# Substitutions in a minibinder against YofM

A phenylalanine at the very end of the target chain, just past a run of acidic residues, marked one edge of the binding site on the UPF0122 protein YofM.

Target sequence: MEIEKTNRMNTLFEFYATLLTDKQMNYIELYYADDYSLAEIAEEFNISRQAVYDNIKRTEKVLESYEEKLHLFSNYVVRNQLLEELMKKYSTDQYLITKLQEIQQIDEEEF

Starting 72-residue minibinder: MYIEFPALLRRAGRTDVTDELFGAPEFHRFYSRQRRELRKQGITETYDMHIAIIRSPEFREFVVRLKAALAQ

The binder's N-terminus and helix 1 lay against target E14, F15, E108 and that terminal F111, while helix 3 faced target E29, D34, D35 and E40. Nothing here was measured: every structure and binding outcome is a computed prediction. Each mutant was made from the current lead, initially the starting design.

## 1. Y2→F + T46→G

Binder Y2, in the N-terminal loop, hydrogen-bonded to target N7 and, through the backbone, E14; T46 in helix 4 hydrogen-bonded to target E29. Carrying both substitutions, the binder formed a far weaker predicted interaction than the current lead. No reliable pose emerged. Either missing hydroxyl, or glycine loosening the helix, could have been responsible.

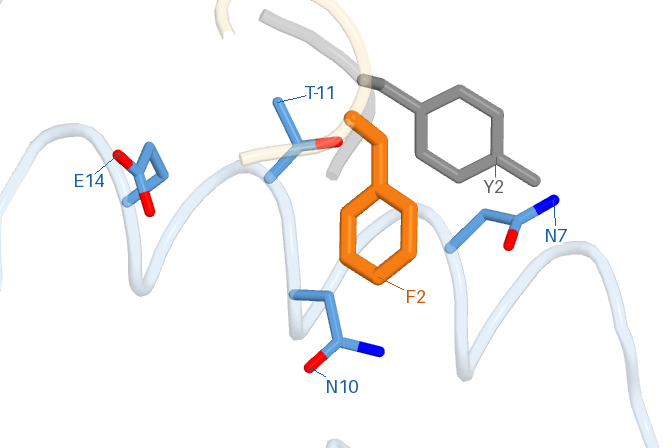
Y2→F beside target N7, N10, T11 and E14, with the old side chain gray, the new one orange and target residues blue. Throughout, dashed lines are the polar contacts of just the one model drawn; the description keeps to bonds found in a majority of the models.

## 2. R11→K + R36→M

Binder R11 in helix 1 formed a salt bridge with target E109; R36 in helix 3 paired with target E40 and touched D34, D35 and Y36. Predicted binding after these substitutions was far worse than the current lead's. The binder's placement became uncertain, perhaps because methionine cannot form a salt bridge, though the shorter lysine may have contributed.

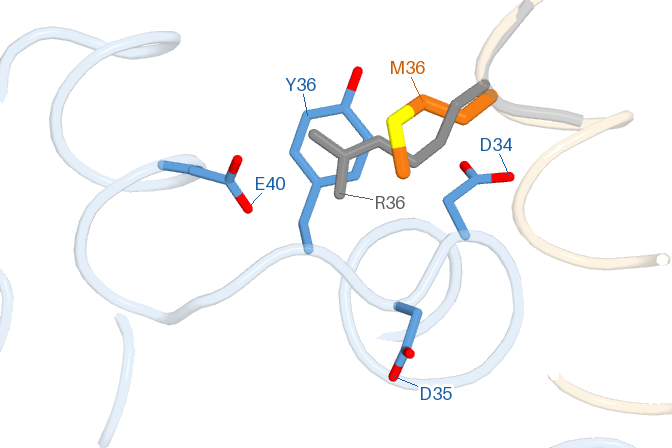
R36→M, overlaid on the earlier pose, near target D34, D35, Y36 and E40.

## 3. H28→S + T46→Y

Binder H28 in helix 3 rested against target I3 and T6, while T46 bonded to target E29. Following these substitutions, the modelled complex showed severely impaired binding. Its contacts could not be trusted. Serine may have left a gap, or tyrosine may have crowded its surroundings.

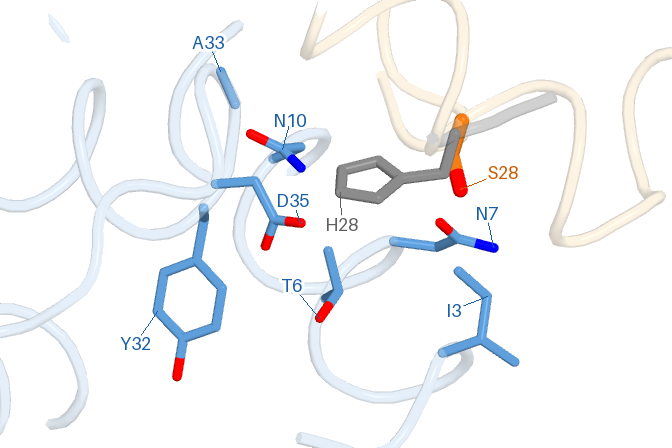
H28→S, overlaid on the earlier pose, near target I3, T6 and D35.

## 4. F22→L + G23→N

Neither of these binder helix 2 residues had a lasting target contact. With both substitutions, the predicted interaction was stronger than the current lead's, and the mutant replaced it.

Binder N23 only grazed target I3 and N7, and L22 made no consistent contact. Elsewhere, binder Y2 gained packing against target T11 and S32 bonded to the backbone of target A33, while R39 lost its salt bridge to target E29 and its packing against D34. The benefit may have been indirect, through a steadier or repositioned helix 2; neither substitution was tested alone.

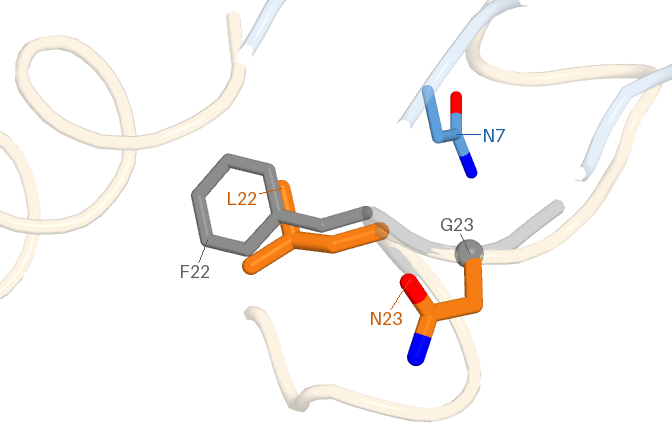
F22→L + G23→N with target N7.

## 5. I3→F + A7→R

In helix 1, binder I3 nestled among target T11, E14, F15, Y76 and F111, and A7 touched target E108. Computed binding after the substitutions was worse than the current lead's. Binder F3 lost target T11 and reached D107; R7 touched target E108 without forming a salt bridge. The ring possibly fitted less well than branched isoleucine, with arginine offering little compensation.

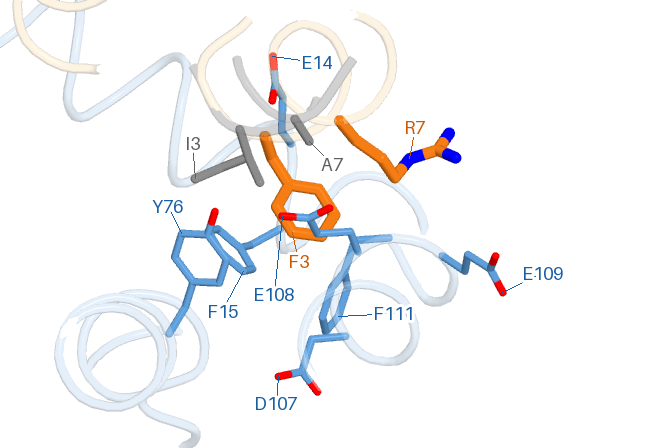
I3→F + A7→R among target F15, Y76, D107, E108 and F111.

## 6. Y2→F

Binder Y2 now lay against target N7, N10 and T11, with a backbone bond to E14. Following this single substitution, the complex showed impaired predicted binding. Binder F2 lost target T11, E4 approached the like-charged target E14, and H28 and S32 lost hydrogen bonds to target D35. In this background, the hydroxyl apparently helped seat the binder.

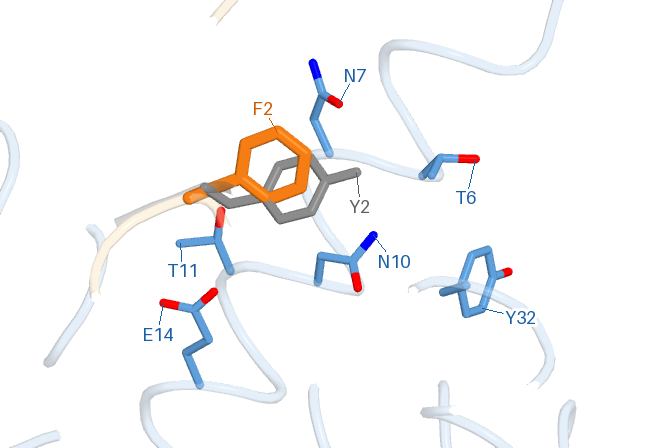
Y2→F near target N7, N10, T11 and E14.

## 7. R11→F + R35→V

Binder R11 only brushed target Q105, E108 and E109, whereas R35 in helix 3 formed salt bridges with target E29 and D34. Carrying these substitutions, the binder was predicted to interact far more weakly than the current lead. It had no dependable pose, plausibly because positive charge had been removed opposite both acidic patches.

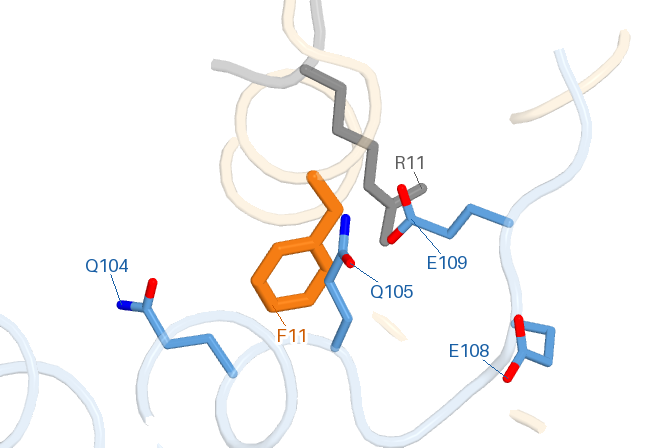
R11→F near target Q104, Q105, E108 and E109.

## 8. A7→E + V64→A

Binder A7 sat against target E108; V64 in helix 5 had no persistent target contact. Binding after the substitutions was computed to be far worse than the current lead's, and the arrangement was unresolved. Repulsion from target E108 was a likely cause, although shrinking V64 could also have disturbed the binder's fold.

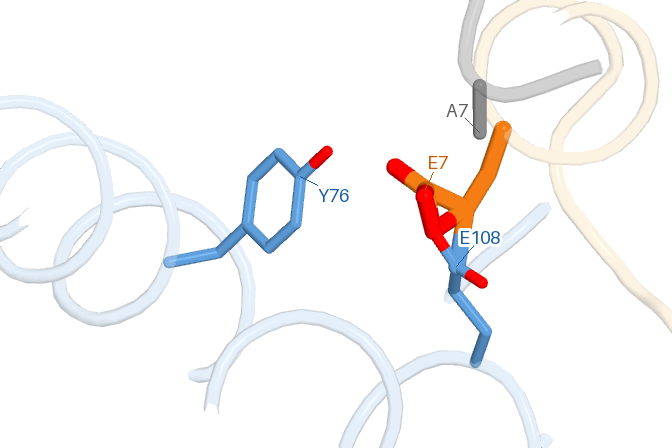
A7→E near target Y76 and E108.

## 9. Y2→T

This substitution removed the binder ring lying on target N7, N10 and T11. Following it, the modelled complex bound less well than the current lead. Binder T2 touched target N10 and hydrogen-bonded to E14, but binder I3 lost target F15 and E4 drew near target E14. The new bond seemingly could not offset lost packing and charge repulsion.

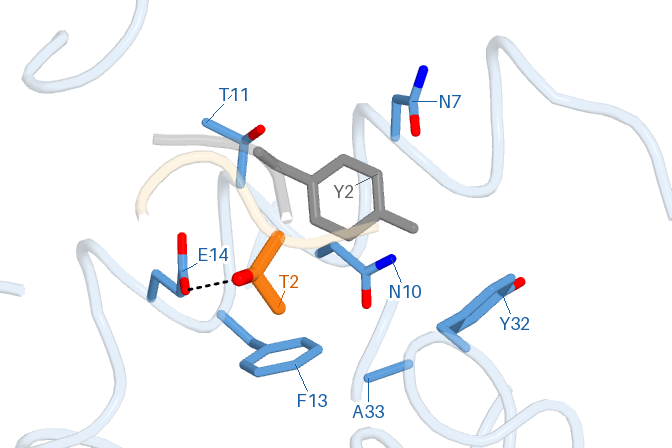
Y2→T near target N7, N10, T11 and E14.

## 10. Y2→H

Histidine replaced the same binder tyrosine beside target N7, N10 and T11. Carrying it, the binder formed a far weaker predicted interaction than the current lead. No credible pose remained. A smaller, more polar ring may have packed poorly, but the contacts did not explain why it fared worse than threonine.

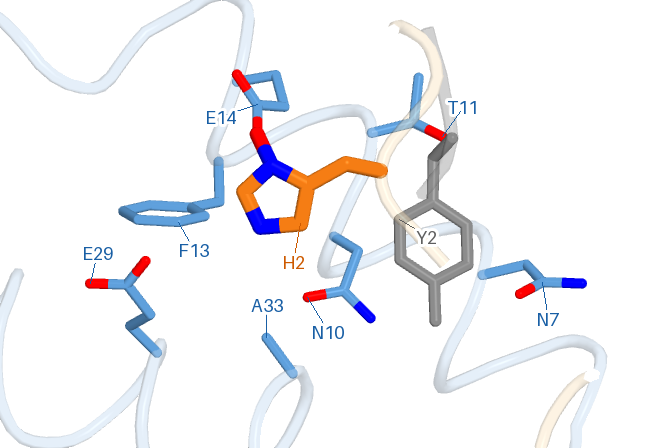
Y2→H near target N7, N10, T11, F13 and E14.

## 11. R10→A + N23→Y

Binder R10 in helix 1 formed a salt bridge with target E108, and N23 skimmed target I3 and N7. Expected binding after the substitutions fell far below the current lead's. The binder could not be placed reliably, leaving the lost charge pair and tyrosine's bulk as possible causes.

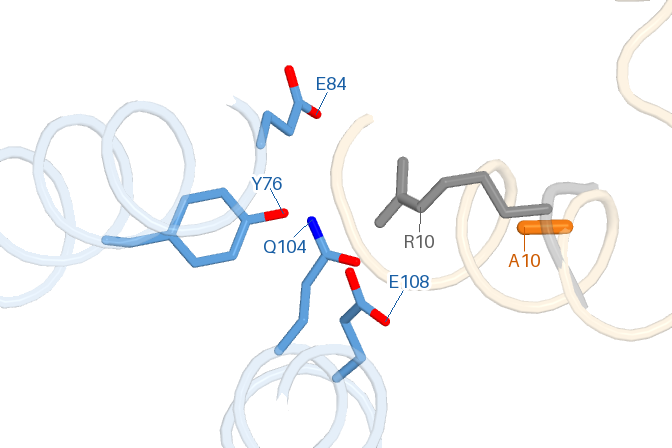
R10→A near target Y76, E84, Q104 and E108.

## 12. R11→T + R39→M

Binder R11 lightly touched the target's C-terminal helix; R39 in helix 3 lay on target L30 and paired with D34. Following the substitutions, predicted binding was greatly impaired, with no well-defined pose. Methionine could preserve nonpolar packing but not charge pairing, and threonine suits helices poorly, so either might have mattered.

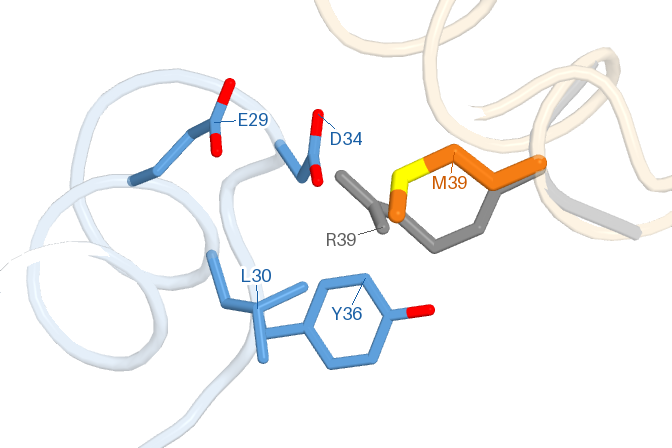
R39→M, overlaid on the earlier pose, near target E29, L30, D34 and Y36.

## 13. T18→D

Binder T18 occupied a loop with no stable target contact. With aspartate there, the predicted interaction roughly matched that of the current lead, which was retained. D18 also stayed clear, probably explaining the tolerance, although binder Y2 and R35 lost packing against target T11 and E29, respectively.

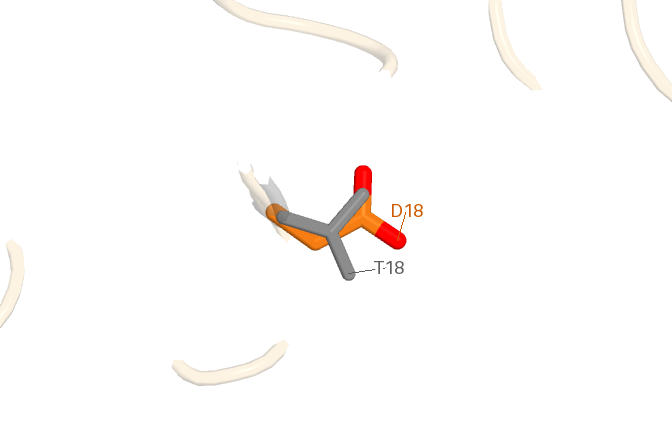
T18→D, with no target residue close enough to draw.

## 14. H28→L

Binder H28 touched target I3 and T6 and hydrogen-bonded to D35. Modelled binding after the substitution was far worse than the current lead's. No trustworthy pose was found. Leucine offers neither a flat ring nor side-chain hydrogen bonding, suggesting that nonpolar bulk alone was insufficient here.

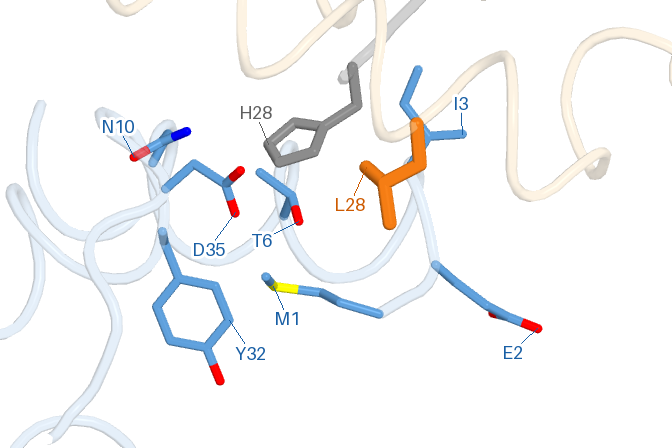
H28→L near target I3, T6 and D35.

## 15. S32→A

Binder S32 in helix 3 sat against target D34 and D35, hydrogen-bonding to D35 and the A33 backbone. Following the substitution, the complex showed improved predicted binding, and this mutant became the current lead. A32 kept the packing without those bonds. Alanine favors helices and costs less to shield from water, which may have outweighed their loss.

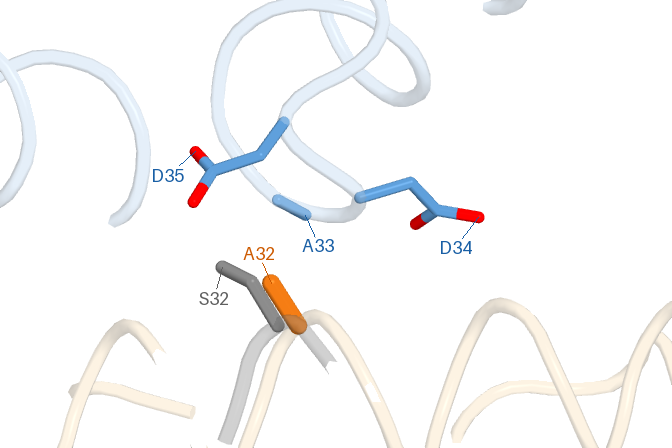
S32→A beside target A33, D34 and D35.

## 16. Y2→F + E4→M

Binder Y2 contacted target N7, N10 and T11; both it and E4, in helix 1, made backbone bonds to target E14. Carrying both substitutions, the binder formed a stronger predicted interaction than the current lead and took its place.

Binder F2 now lay against target N10, F13, E14 and A33. M4 kept the backbone bond and covered target E108 and F111. Binder M1 gained a backbone bond to target N7, while binder I3 lost its packing against target E14. Methionine plausibly removed an unfavorable charge and let the N-terminus resettle. Y2→F alone had been detrimental, but that was before S32→A, and E4→M was never isolated, so the credit could not be divided.

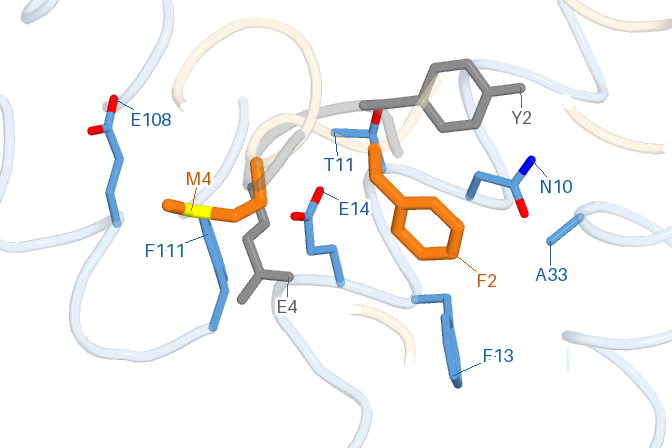
Y2→F + E4→M among target N10, F13, E14, A33, E108 and F111.

## The resulting design

The overall best design carried Y2→F + E4→M + F22→L + G23→N + S32→A. Its predicted binding was far better than the starting design's, and its interface was modelled with confidence.

Final sequence: MFIMFPALLRRAGRTDVTDELLNAPEFHRFYARQRRELRKQGITETYDMHIAIIRSPEFREFVVRLKAALAQ

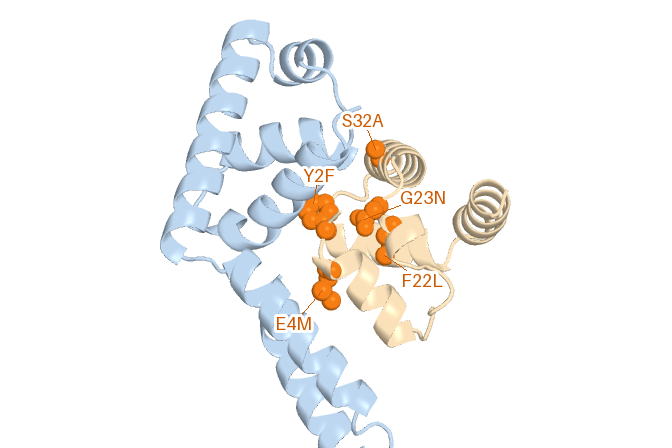
The whole final complex, with the target pale blue, the binder pale orange and side chains that differ from the start as orange spheres.

## What the predictions favored

At the binder's N-terminus, the predictions favored a nonpolar group: F2 against target F13, I3 among target F15, F73, Y76 and F111, and M4 beside target F111. Position 2 depended on context, since tyrosine outperformed phenylalanine, threonine and histidine while binder E4 and S32 remained.

The acidic patches were best matched by arginines: binder R10 and R11 near target E108, and R35, R36 and R39 across target E29, D34 and E40. Every mutant that lost one of these, or binder T46 with its bond to target E29, fared far worse, though each carried a second substitution.

The predictions also favored histidine at binder position 28 beside target D35, small alanines at 7 and 32, and L22 with N23 at the margin. They argued against stripping positive charge, placing acidic side chains near target E14 or E108, replacing binder H28 with leucine and, less certainly, enlarging binder I3.